The target was a DUF6630 domain-containing protein from Chryseobacterium vrystaatense.

Target sequence: MEKYFRIVNLLIPNQLELDQMKLRLSKINEQPEIYIKDNSRMITKSDDYLWLAMVDLLIDNGYAFEIDWKENCKTAEDCINNLFKKYKIFLELHIDVDEETDPEEFFRIANRELEKLGNYRIYLIDINSDSYVFTVGKLDSVQELQFLDKRISIF

Starting minibinder sequence: SSAPVEPLTAAERARLERYANDEDYDFTEDLLGGPEPLRELFARARRLGEQGGRRNRERRRRGEEEDEEDDYLHSLNYRLRAAYRRFLRAARQ

All structures and effects on binding described here are computed predictions, untested by experiment.

The first variant changed the binder's F to Y at position 42 and E to K at position 66. F42 had rested against target M42, and E66 had formed a salt bridge with target K70. The pair ranked far worse than the start and was dropped. No reliable pose emerged, though repulsion between the lysines or a hydroxyl in a greasy contact could have been responsible.

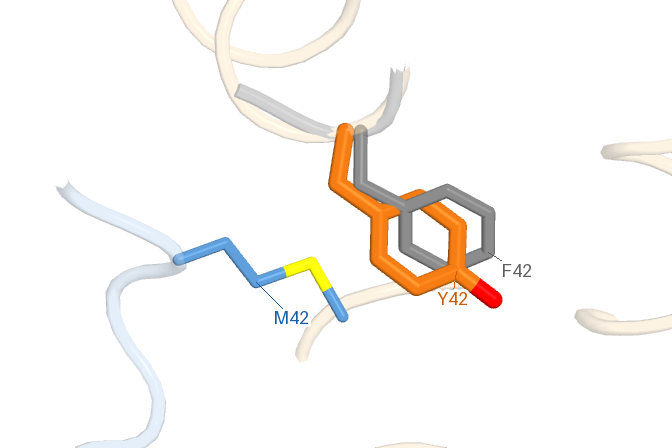
F to Y at position 42 beside target M42, with the old side chain gray, the new one orange and the target blue. Here and below, any dashes link polar atoms that lie close in one sampled model; the text counts only contacts that most of the models share.

Next came L to R at position 32, where the leucine had grazed target K37. This was predicted to be advantageous and became the incumbent, the design to build on. The arginine found no steady partner, and binder R39 and R81 lost interactions, so the contacts did not explain the gain.

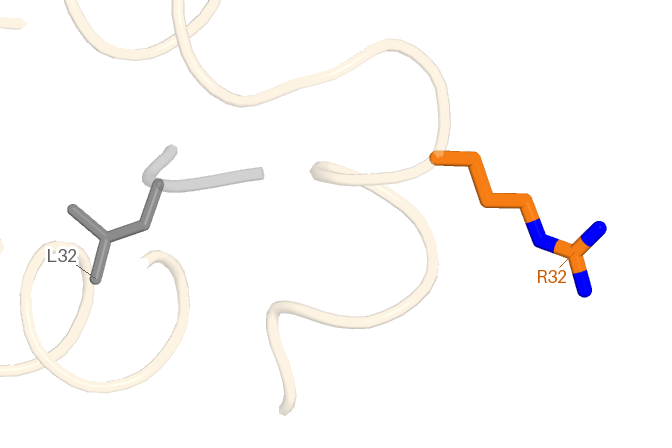
L to R at position 32, with the old binder overlaid on the new pose and no target residue near enough to draw.

E to A at position 50 replaced a glutamate that lay against target S129, close to the negative charge of target D130. The variant ranked worse and was set aside. Alanine scarcely reached either residue, suggesting that lost packing outweighed any relief from repulsion.

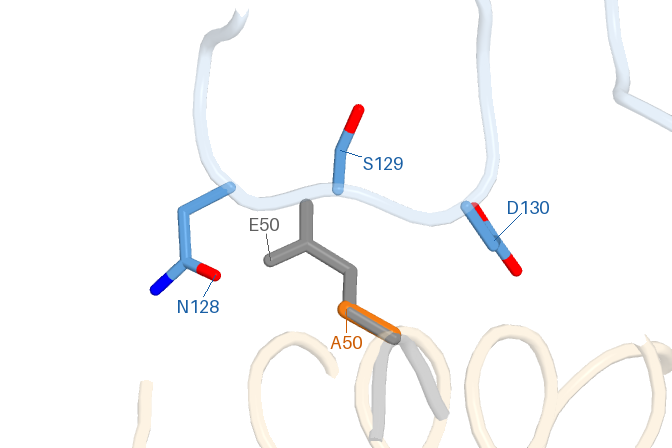
E to A at position 50, with target N128, S129 and D130.

H to R at position 74 altered a residue that hydrogen-bonded to target D68 and touched D130. The mutation was predicted to be harmful and was not kept. Arginine contacted target W69 and D130 but lacked the bond to D68, which probably depended on histidine's compact geometry.

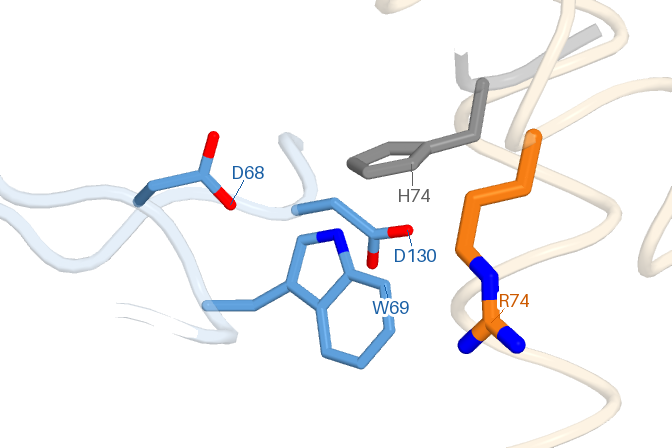
H to R at position 74, with target D68, W69 and D130.

Another variant combined E to Q at position 50, beside target S129 and D130, with N to H at position 77, which had brushed target M42. Superior by the score, it became the incumbent. Q50 stayed against S129 and hydrogen-bonded to it, while H77 settled against M42. Glutamine plausibly removed the repulsion while keeping the reach that alanine lacked, although neither mutation was tested alone.

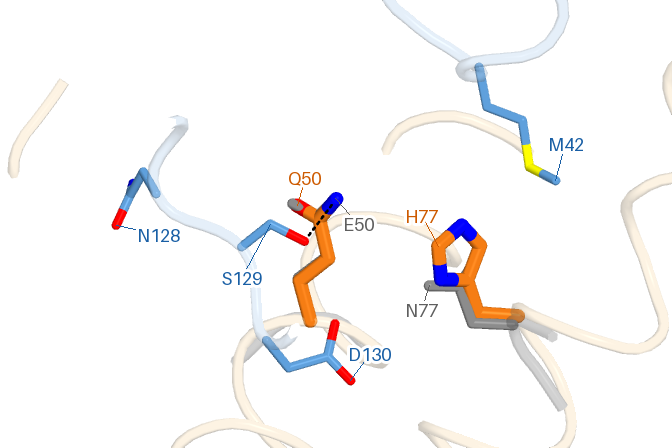
E to Q at position 50 and N to H at position 77, with target M42, N128, S129 and D130.

E to R at position 66 came with L to I at position 80. The glutamate had paired with target K70, and the leucine had touched target M42. This variant ranked far worse, leaving the incumbent in place. I80 still met M42, but R66 had no stable partner, and binder N56 came away from target W69. Reversing the charge was a likely cause, though isoleucine's different branching may have contributed.

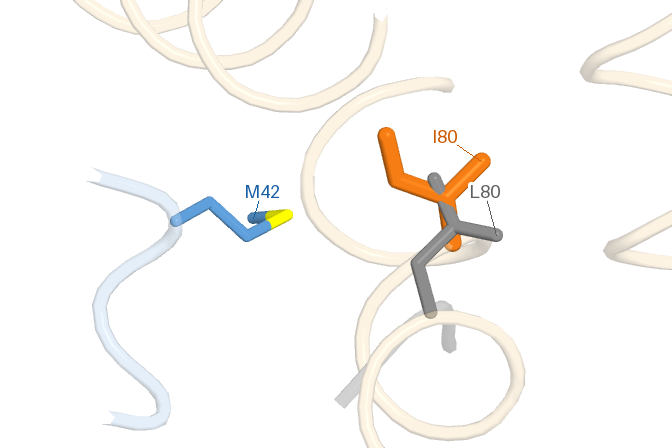
L to I at position 80, with target M42.

E to P at position 65 changed a loop residue with no lasting target contact, while R to E at position 85 changed one that skimmed target S40. Together they were predicted to be helpful and were carried forward. E85 sat against S40, and binder H74 gained packing with target W69 and D130 but lost a hydrogen bond to the latter. A stiffer loop, a closer fit at S40 or both could account for the gain.

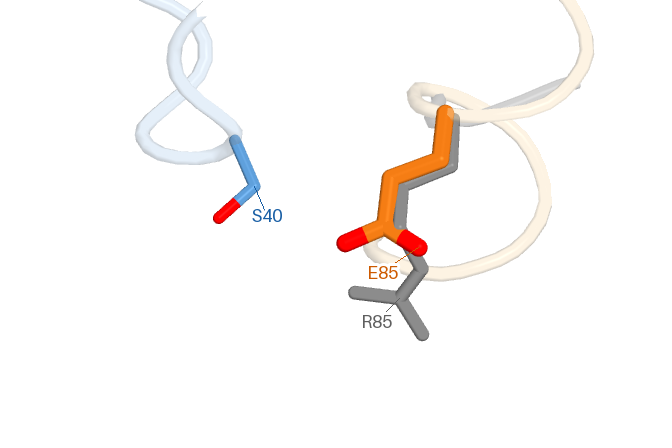
R to E at position 85, with target S40.

The next mutations were R to I at position 54 and R to D at position 57. R54 had hydrogen-bonded to the backbone of target N128 and touched S129, while R57 had lain against target W69. The result was far inferior by the score and was discarded. I54 only grazed N128, D57 had no steady contact, and the backbone of binder G53 lost its bond to W69. The shorter side chains probably could not span the gap to these target loops.

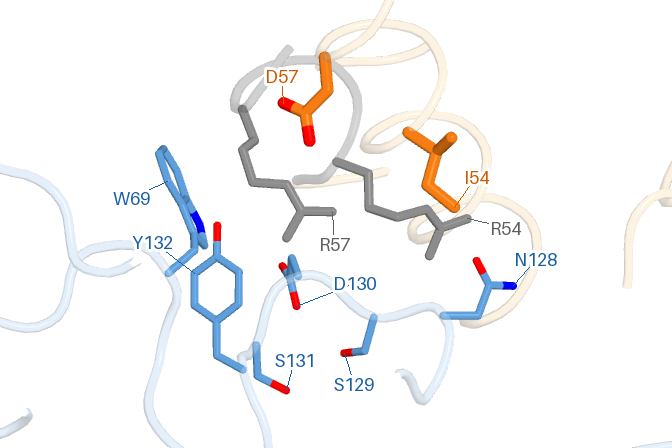
R to I at position 54 and R to D at position 57, with target residues including W69, N128 and D130.

R to K at position 92 swapped the binder's half of a salt bridge with target D38. It was predicted to be tolerated, ranking about level, and the incumbent stayed. Lysine preserved the bridge, suggesting that either positive side chain would serve.

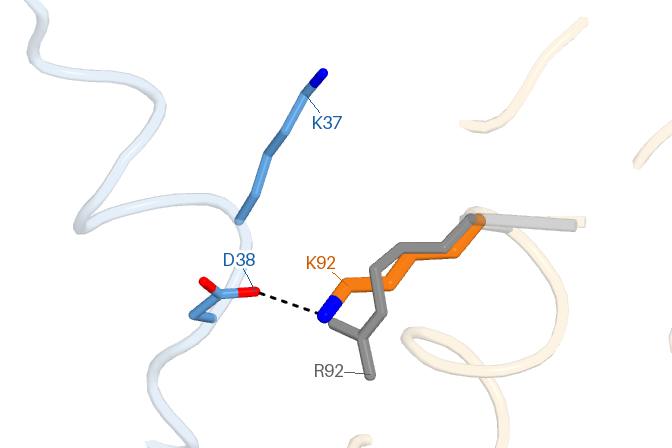
R to K at position 92, with target K37 and D38.

R to L at position 54 again replaced the arginine bonded to the backbone of target N128. This ranked worse, so R54 remained. Leucine lay against target S129 and D130, but its side chain cannot donate a hydrogen bond. As with isoleucine, that missing bond was a plausible cost.

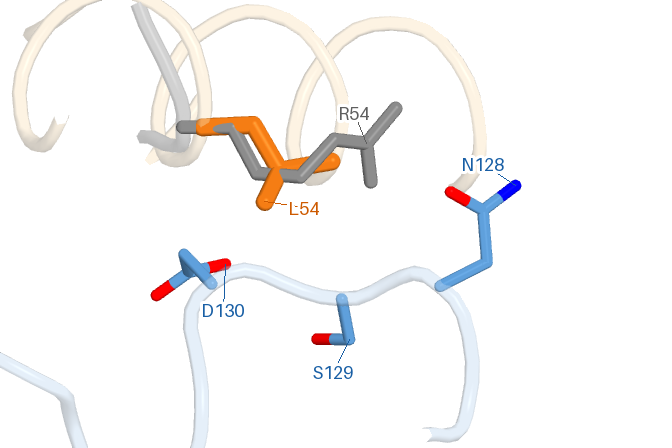
R to L at position 54, with target N128, S129 and D130.

F to I at position 42 and E to F at position 66 changed the partners of target M42 and K70, respectively. The combination was predicted to be very damaging and was dropped. I42 still touched M42, although binder L80 no longer did, and F66 leaned on target W69 and K70. The new packing apparently could not make up for the lost salt bridge, the altered fit around M42, or both.

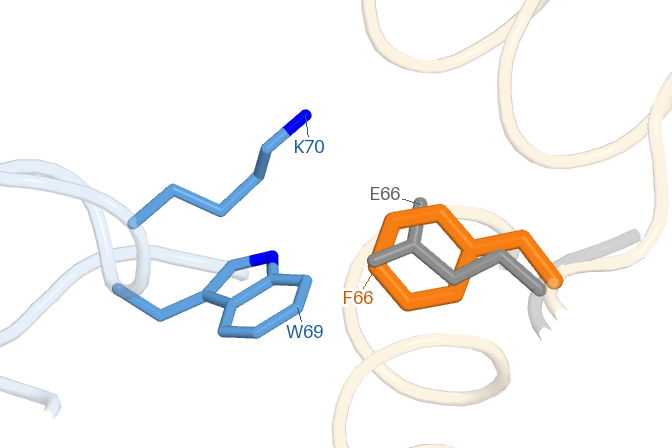
E to F at position 66, with target W69 and K70.

R to S at position 60 was paired with R to V at position 61. R60 had touched target W69 near the positive K70, and R61 had formed a salt bridge with target E104. The variant was inferior by the score and went no further. S60 kept contact with W69, while V61 had no steady partner, making the lost bridge a reasonable but unproven explanation.

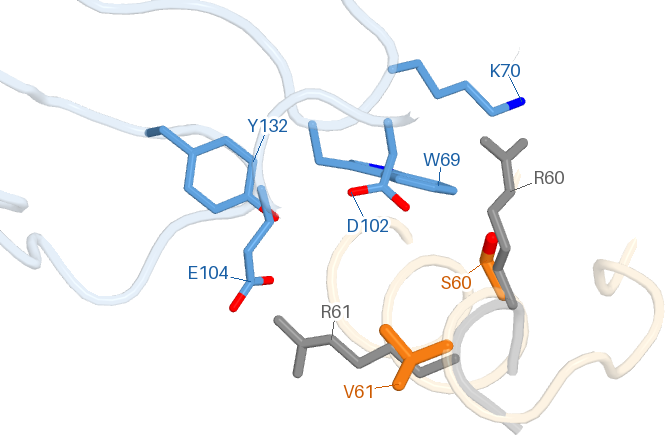
R to S at position 60 and R to V at position 61, with target residues including W69, K70 and E104.

R to F at position 57 put an aromatic ring where arginine had lain against target W69. It ranked far worse, and the incumbent held. Phenylalanine still touched W69, but binder N56 lost its packing there and G53 its backbone hydrogen bond. Aspartate at this position had accompanied the same loss at G53, so the long, flexible arginine may help seat this helix.

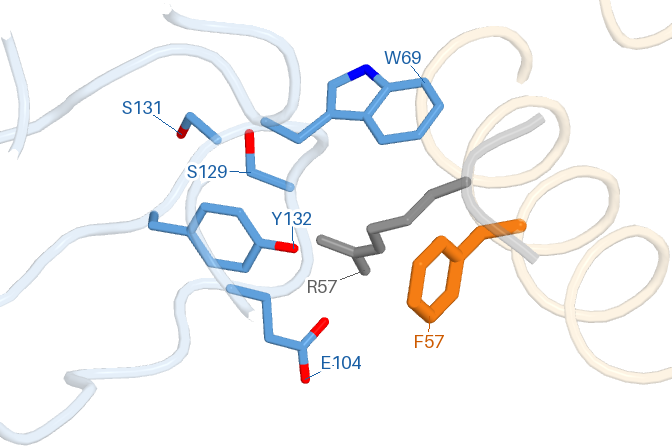
R to F at position 57, with target residues including W69, E104 and Y132.

E to K at position 40 and A to V at position 43 changed residues that lightly touched target T44, with the alanine also brushing target M42. The pair was predicted to be harmful and was left out. V43 pressed against M42 and T44, K40 made no lasting contact, and binder R47 lost its hydrogen bond to T44. Either the added bulk or the reversed charge might have disturbed that bond.

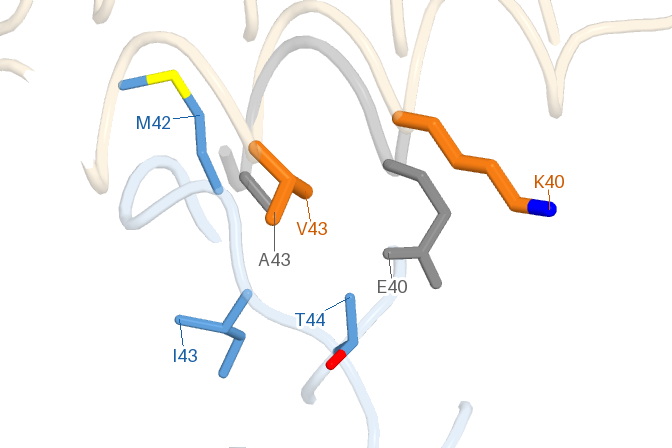
A to V at position 43 and E to K at position 40, with target M42, I43 and T44.

R to D at position 39 was tried with R to Y at position 46. R39 had only skimmed target I36, K37 and I43. R46 had touched target M42, bonded to the backbone of R41 and M42, and formed a salt bridge with D47. The variant ranked far worse and was rejected. D39 had no steady partner, and Y46 lay against R41 and M42 without arginine's polar interactions, whose loss probably contributed.

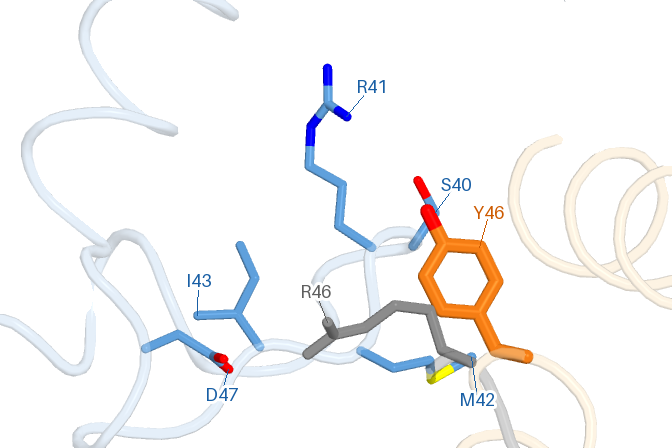
R to Y at position 46, with target residues including R41, M42 and D47.

The best design overall ranked far better than the start. It carried L to R at position 32, E to Q at position 50, E to P at position 65, N to H at position 77 and R to E at position 85, and its interface was predicted with confidence.

Final sequence: SSAPVEPLTAAERARLERYANDEDYDFTEDLRGGPEPLRELFARARRLGQQGGRRNRERRRRGEPEDEEDDYLHSLHYRLRAAYERFLRAARQ

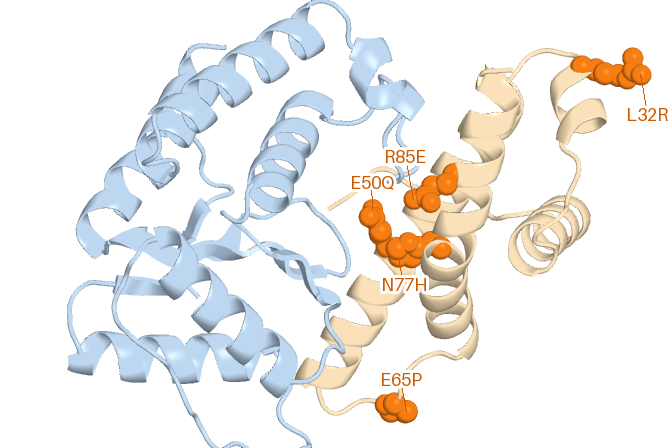
The final complex, with the target pale blue, the binder pale orange and side chains that differ from the start as orange spheres.

For this target, the predictions favor a binder that surrounds target M42 with hydrophobic side chains, here F42, L80 and Y84, and meets the nearby loops with well-matched polar ones. They favor arginine at binder positions 46 and 54 to reach the target backbone, and at 57 to lie against target W69. They also favor complementary charges: binder E66 and D71 facing target K70, R46 and R47 facing target D47, R61 facing target E104, and R or K at 92 facing target D38. Near target D68, S129 and D130, the preferred binder residues were histidine at 74 and a long, neutral glutamine at 50.

The predictions argue against shortening binder position 50 and, less directly, against replacing the acid at 66, which was only ever changed alongside another mutation. Above all, they discourage trading a hydrogen bond or salt bridge for packing alone.